Reading an acyl carrier protein surface through one nanobody

The most distinctive residue on this target, an acyl carrier protein from Magnetococcales, is the serine of its Asp-Ser-Leu motif, the place where such proteins carry their phosphopantetheine arm. The nanobody described here sat over that serine and the helix running on from it, then reached across to a nearby loop. Every structure and every verdict on binding below was computed; none was measured at the bench.

Target sequence: MMNNHRDRIVTFLKTVLRPSASLDQLQDHDNLVQTGYIDSLAMLEIVAFLESEFAVDFSESGVNPVDLESVDAMLALLARHQAASASH
Starting nanobody, the first baseline: QVQLVESGGGLVQAGGSLRLSCVVSGSVFGVFAMGWYRQAPGKQRELVAAIINGREPVYVDSVKGRFTISKDNAKKTVYLQMNSLKPEDTADYFCNLILPGPLLISVWGQGTQVTVSS

The motif serine is Ser40 of the target. In the starting model, the binder's Ile52 (CDR2) lay against target residues Ser40, Leu41 and Leu44, Val58 (CDR2) covered Leu41, and Arg55 (CDR2) hydrogen-bonded to Ser40. Ala33 (CDR1) and Ile98 (CDR3) met Leu44. Further along CDR3, Leu103, Leu104 and Ile105 covered the target's loop from Ser59 to Pro65, while Ser106 hydrogen-bonded to Glu51. The framework residues Tyr37, Leu47 and Trp108 rested on the helix at Glu45, Ala48 and Glu51.

The first candidate paired N96D with I105L, both in CDR3. Asn96 had only grazed the target's Leu44, while Ile105 had packed against Ser59. Predicted binding change for the pair: a large decrease. The model gave no dependable placement, so there were no new contacts to read. The added negative charge may have been unwelcome beside a greasy leucine, though the pair could not be separated. The baseline stood.

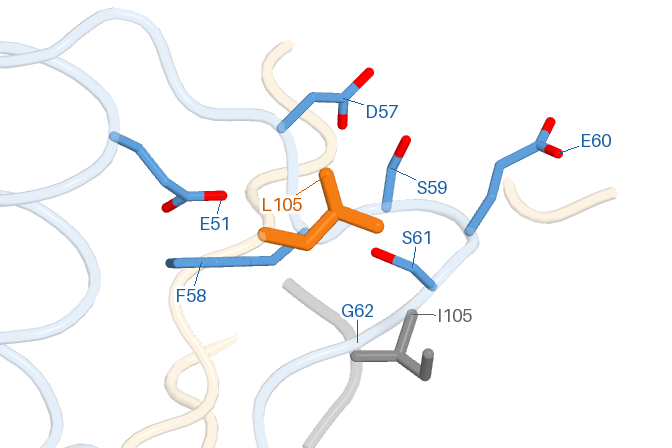
I105L near the target's Phe58, Ser59 and Glu60, laid onto the earlier pose, with the old side chain gray, the new one orange and the target blue. Only one of the repeated predictions is pictured each time, with dashes for its possible hydrogen bonds; a bond that most other predictions lack is treated as absent in the text.

The next candidate joined V58I in CDR2 to N96D. Val58 had covered the target's Leu41, and Asn96 had lightly met Leu44. Relative to the baseline, this pair probably bound far worse, by prediction. Again no trustworthy pose emerged. Since isoleucine is as greasy as valine, the repeated aspartate was the likelier culprit, but that remained an inference. The baseline was unchanged.

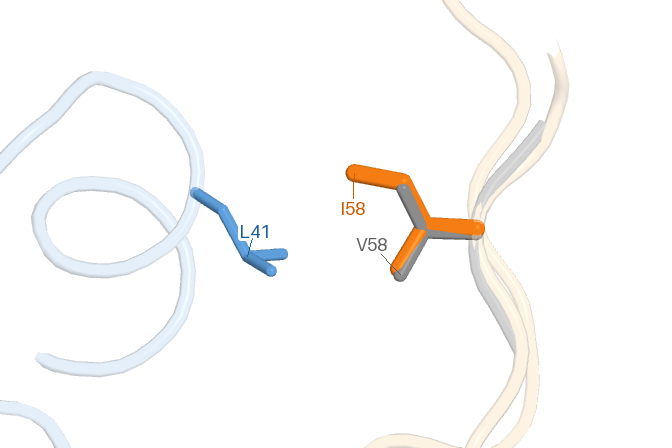
V58I beside the target's Leu41, laid onto the earlier pose.

A33P and L104V came next. Ala33 in CDR1 had packed on the target's Leu44; Leu104 in CDR3 had lain against Pro65, and its backbone had hydrogen-bonded with the backbone of Val63. With both swaps made, the binder was predicted to bind the target much worse. The complex could not be placed reliably. Valine is smaller than leucine and may have filled the spot less well, but the proline could equally have done the damage. The baseline stayed.

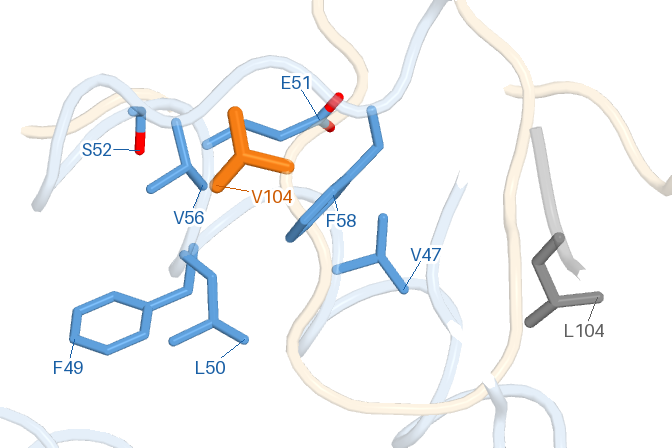
L104V near the target's Val47, Leu50 and Phe58, laid onto the earlier pose.

The following candidate carried L104F and I105K. The first replaced the leucine over the target's Pro65, the second the isoleucine against Ser59. Together they were expected to lower affinity for the target, plainly but not drastically. Phe104 kept both the Pro65 packing and the backbone bond to Val63. Lys105 made only light contact with Phe58, Ser59, Glu60 and Gly62. Trading a greasy side chain for a charged one probably cost packing there. The baseline held.

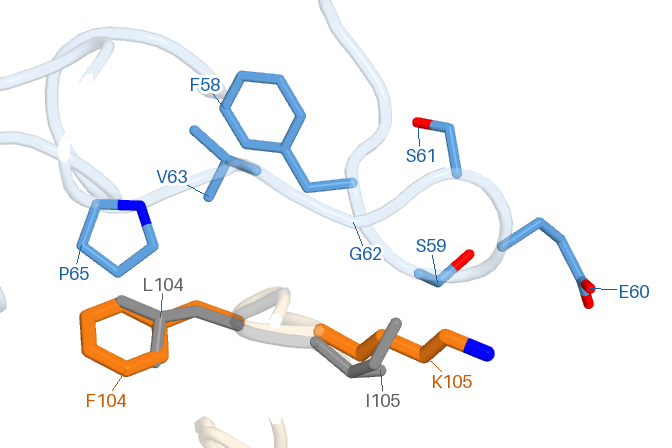
L104F and I105K over the target's loop from Phe58 to Pro65.

A50Q and L104D were then tried together. Ala50 in CDR2 had just brushed the target's Leu44, and Leu104 had its usual hold on Val63 and Pro65. On this pair, predicted binding suffered badly. No settled pose was found. A charged aspartate was probably a poor replacement for a greasy side chain facing Pro65, although the glutamine was not ruled out. The baseline remained.

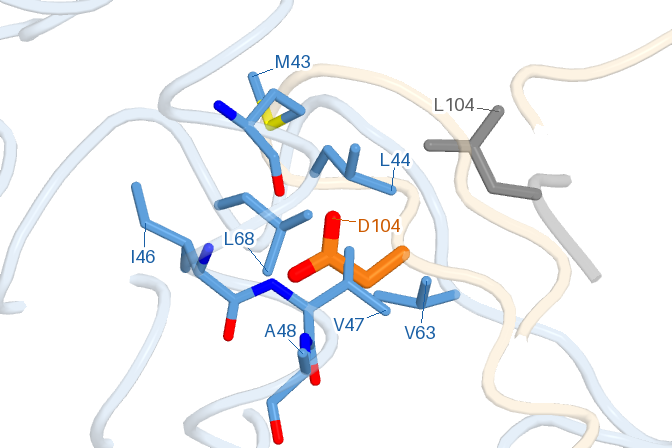
L104D near the target's Leu44, Val47, Val63 and Leu68, laid onto the earlier pose.

Another candidate put E56G in CDR2 alongside L104F. Glu56 had no lasting contact with the target; Leu104 had packed on Pro65. If tested, the pair should come out level with the baseline, according to the prediction. Gly56 still touched nothing steadily, and Phe104 reproduced the leucine's contacts. The aromatic ring seemed acceptable here, which shifted suspicion for the earlier L104F and I105K loss towards the lysine. The baseline was kept.

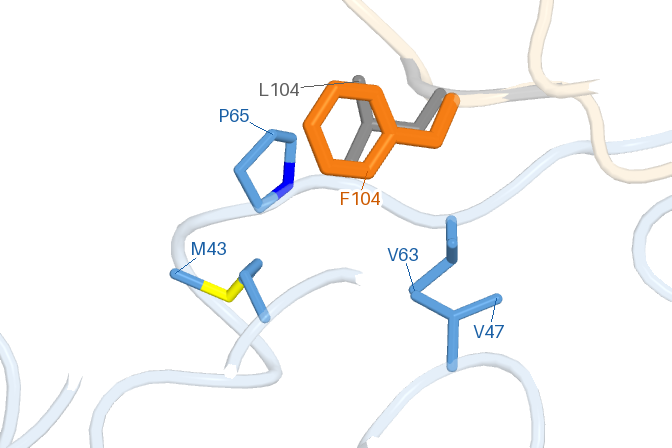
L104F beside the target's Met43, Val47, Val63 and Pro65.

Next came I105P with V107I, both in CDR3. Ile105 had packed on the target's Ser59, which Val107 had only skimmed. Predicted binding change for this pair: a decrease. The binder settled in a different pose, with Pro105 now lightly touching Ser40 and Ile107 touching nothing steadily. Proline's rigidity may have disturbed the loop, but the pair left that unproven. The baseline did not move.

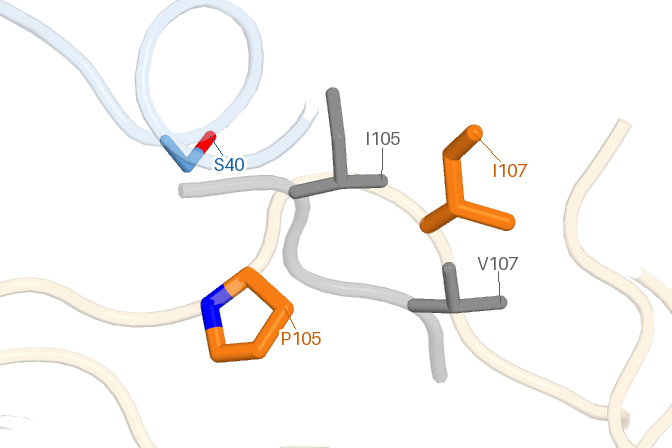
I105P and V107I in the new pose near the target's Ser40, with the old binder laid over it.

R55D and L103D formed the next candidate. Arg55 had hydrogen-bonded to the target's Ser40, and Leu103 had packed on Val63 and Asn64. Relative to the baseline, the double swap probably bound about the same, by prediction. Asp55 lost its contact, while Asp103 packed on Gly62, Val63 and Asn64. Position 103 appeared to tolerate a charged side chain, perhaps because its surroundings were not purely greasy. The baseline stayed in place.

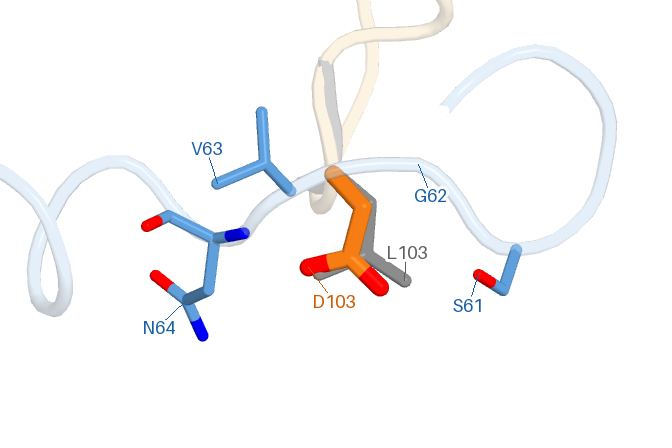
L103D over the target's Ser61, Gly62, Val63 and Asn64.

L104D returned, this time with I52V. Ile52 had spanned the target's Ser40, Leu41 and Leu44, and Leu104 had covered Pro65. With these two swaps, the binder was predicted to bind the target much worse. It had no reliable placement. This was the second large predicted loss containing L104D, each with a different partner, which strengthened the case against charge at 104 without isolating it. The baseline was retained.

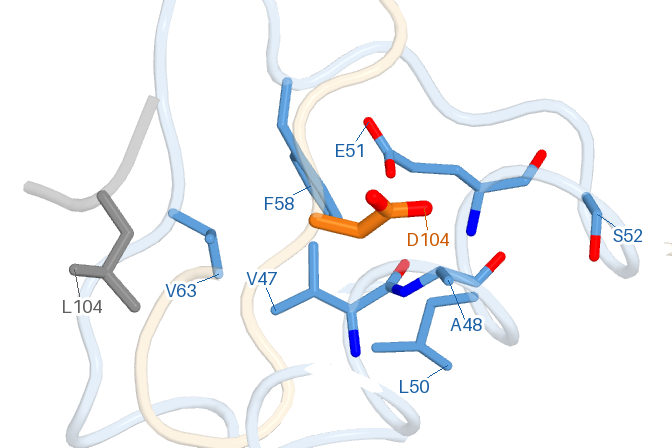
L104D near the target's Val47, Leu50, Phe58 and Val63, laid onto the earlier pose.

R55K was then combined with S106N. Arg55 had its hydrogen bond to the target's Ser40; Ser106 had one to Glu51, plus backbone bonds with Phe58 and Ser59. The pair was expected to lower affinity for the target sharply. No dependable pose survived. Lysine keeps arginine's positive charge, so the larger asparagine in place of the small serine was the likelier problem, though not a proven one. The baseline stood.

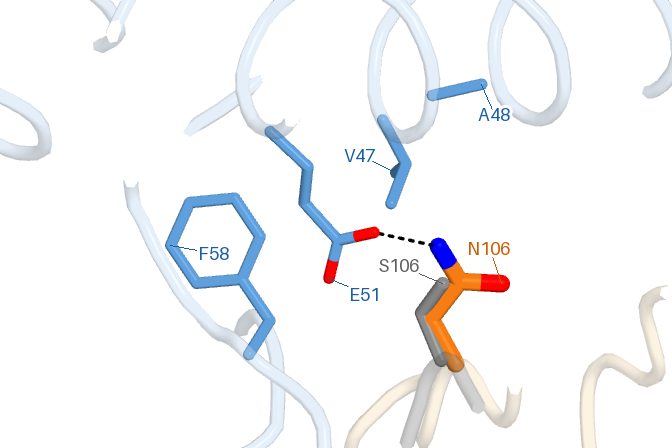
S106N near the target's Val47, Ala48, Glu51 and Phe58.

The next candidate held V58H and I105T. Val58 had packed on the target's Leu41 and Ile105 on Ser59. On this combination, predicted binding suffered, by a plain margin. Both new side chains kept those partners, but other contacts vanished: Ile52 with Leu44, Arg55 with Ser40, and the packing of Trp108 on Glu51. Threonine is smaller and more polar than isoleucine, which may have weakened the loop's grip. The baseline was not replaced.

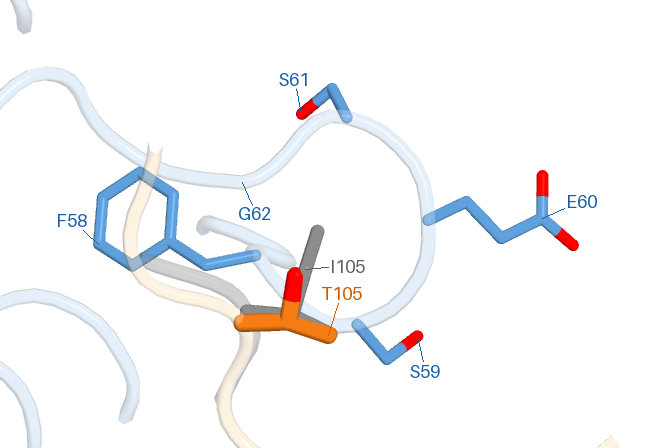
I105T over the target's loop from Phe58 to Gly62.

R55S and V107I followed. Arg55 had hydrogen-bonded to the target's Ser40, and Val107 had faintly touched Ser59. If tested, this pair should come out ahead of the baseline, by a plain predicted margin. Neither Ser55 nor Ile107 made a steady contact, so the contacts do not explain the gain. They did suggest that the arginine's bond was dispensable. Both swaps were carried forward into a new baseline.

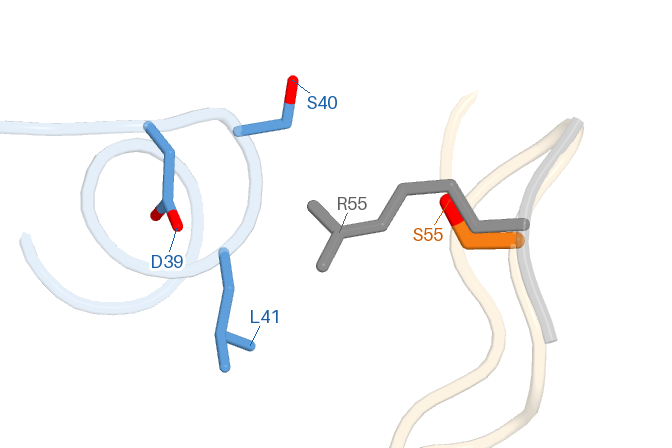
R55S near the target's Asp39, Ser40 and Leu41.

On that baseline, I98L was joined to P102G. Ile98 had packed on the target's Leu44, and Pro102 had lightly touched Asn64 and Pro65. Predicted binding change: a large decrease. No pose could be trusted. Glycine is far more flexible than proline and may have loosened the loop, but the leucine could not be cleared. The baseline from R55S and V107I remained.

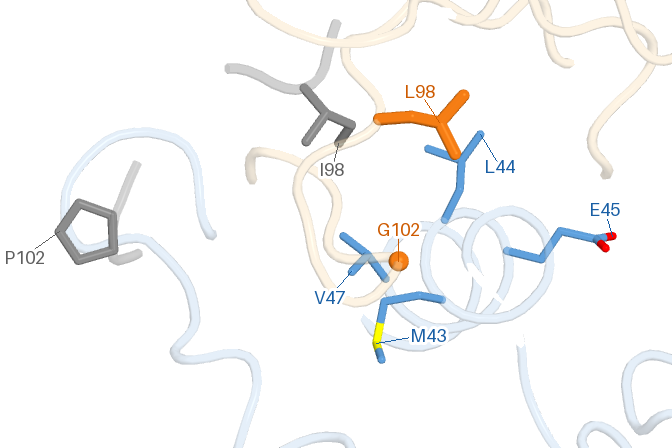
I98L and P102G near the target's Met43, Leu44, Glu45 and Val47, laid onto the earlier pose.

The next pair was I98V with L103Y. Ile98 had met the target's Leu44, and Leu103 had covered Val63 and Asn64. Relative to the baseline, the candidate probably bound the same, by prediction. Val98 still packed on Leu44, and Tyr103 reached Gly62, Val63 and Asn64. Valine is also greasy, which may be why trimming position 98 did little harm. The baseline was kept.

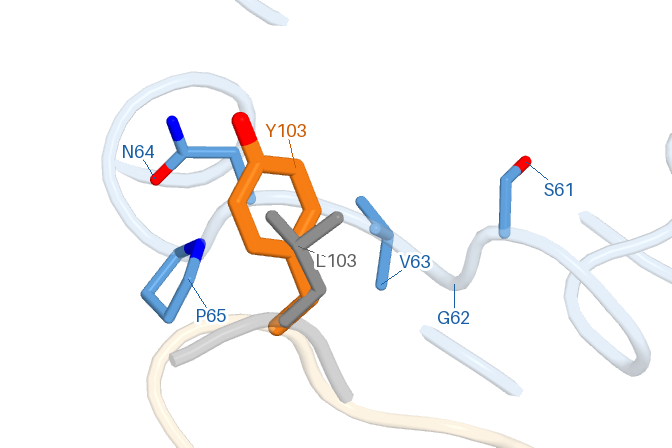
L103Y over the target's loop from Ser61 to Pro65.

I98R and S106G were tried next. Ile98 had packed on the target's Leu44; Ser106 had hydrogen-bonded to Glu51 and, through its backbone, to Phe58 and Ser59. With both made, the binder was predicted to bind the target much worse. Arg98 packed on Leu44 and Val47 and formed a salt bridge with Glu51, while Gly106 kept only faint contacts. Gln44, Leu104 and Ile105 gained packing on Phe49, Val63 and Gly62, but Ala33 lost Leu44 and Ile52 lost Ser40 and Leu41. The new salt bridge evidently did not make up for the rest. The baseline held.

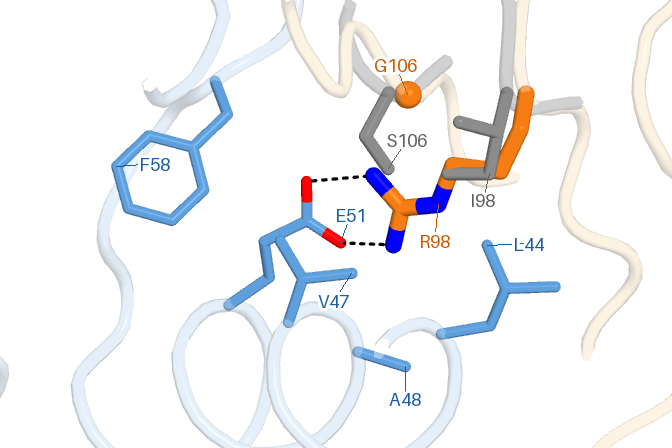
I98R and S106G near the target's Leu44, Val47, Glu51 and Phe58.

V58E in CDR2 was then paired with P100R in CDR3. Val58 had packed on the target's Leu41; Pro100 had touched nothing steadily. The pair was expected to raise affinity for the target, by a plain margin. Glu58 still packed on Leu41, and Arg100 made no steady contact. Nothing in those contacts accounts for the improvement, and neither swap can claim it. Both joined the baseline.

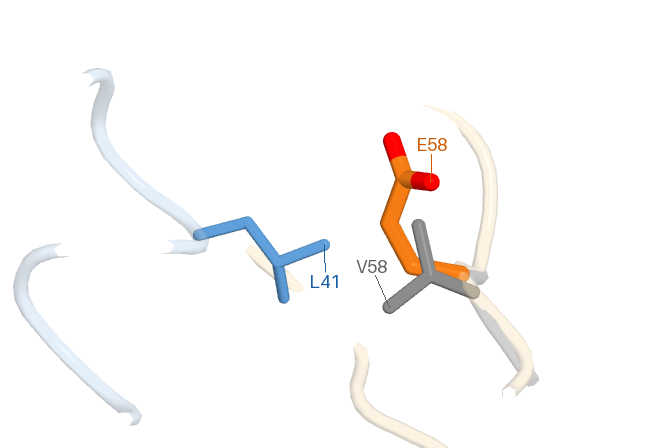
V58E beside the target's Leu41.

The next candidate brought A33G together with L104F. Ala33 had packed on the target's Leu44, and Leu104 on Pro65. On this pair, predicted binding improved plainly. Gly33 only grazed Leu44, but Phe104 kept its backbone bond to Val63 and covered Leu68 as well as Pro65. Phe32 gained Ser40 and Met43, and Tyr37 gained Leu44, while Ser106 lost its backbone bond with Ser59 and Trp108 its packing on Glu51. The added greasy and aromatic contact probably outweighed those losses. Both swaps were carried forward.

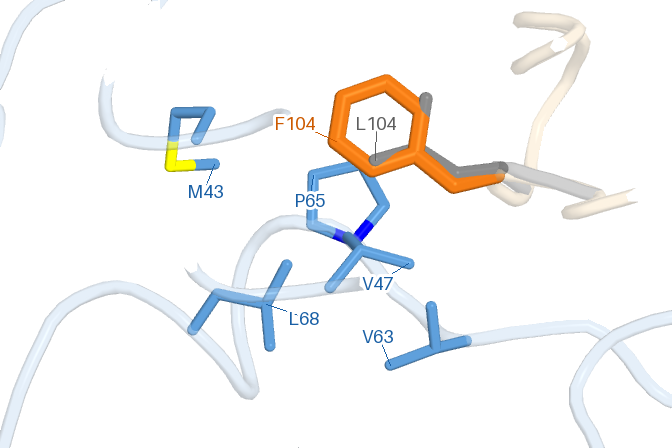
L104F near the target's Met43, Val47, Val63, Pro65 and Leu68.

That last candidate was the best overall. It combined A33G, R55S, V58E, P100R, L104F and V107I, and was predicted to bind far better than the starting nanobody, through a confidently modelled interface.

Final nanobody: QVQLVESGGGLVQAGGSLRLSCVVSGSVFGVFGMGWYRQAPGKQRELVAAIINGSEPEYVDSVKGRFTISKDNAKKTVYLQMNSLKPEDTADYFCNLILRGPLFISIWGQGTQVTVSS

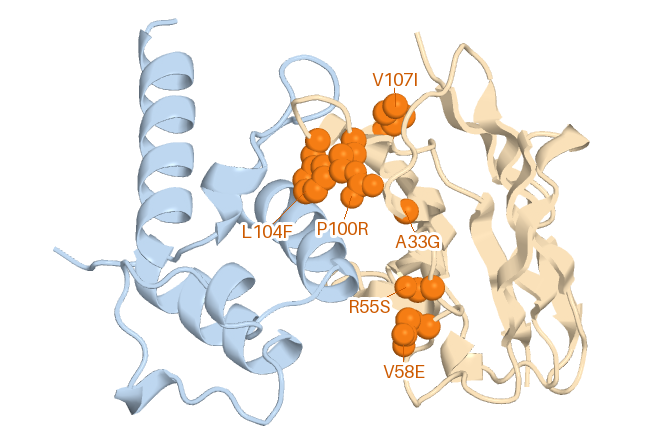
The whole final complex, target pale blue and binder pale orange, with the side chains that differ from the start as orange spheres.

For this target, the predictions favor a greasy core with a few well-kept polar bonds. Binder position 104 should be large and greasy to cover the target's Pro65 and, ideally, Leu68: phenylalanine was level in one pair and ahead in another, while both pairs with aspartate fell far behind. Position 98 wants a compact greasy residue against Leu44; valine was tolerated, but pairs containing leucine or arginine failed. Isoleucine is the safest choice at 105, since pairs with leucine, lysine, proline or threonine all lost ground. Serine is best left at 106 for its bond to Glu51, as pairs with asparagine or glycine did badly.

Other positions are freer. Position 103 accepted aspartate and tyrosine over Gly62, Val63 and Asn64. Position 55 did not need its bond to Ser40, and glutamate at 58 still covered Leu41. Ile52, Tyr37, Leu47 and Trp108 supply much of the remaining contact and are worth keeping, though only Ile52 was varied, in a pair that failed. Aspartate at 96 and proline at 33 are best avoided, with the caution that neither was tested alone.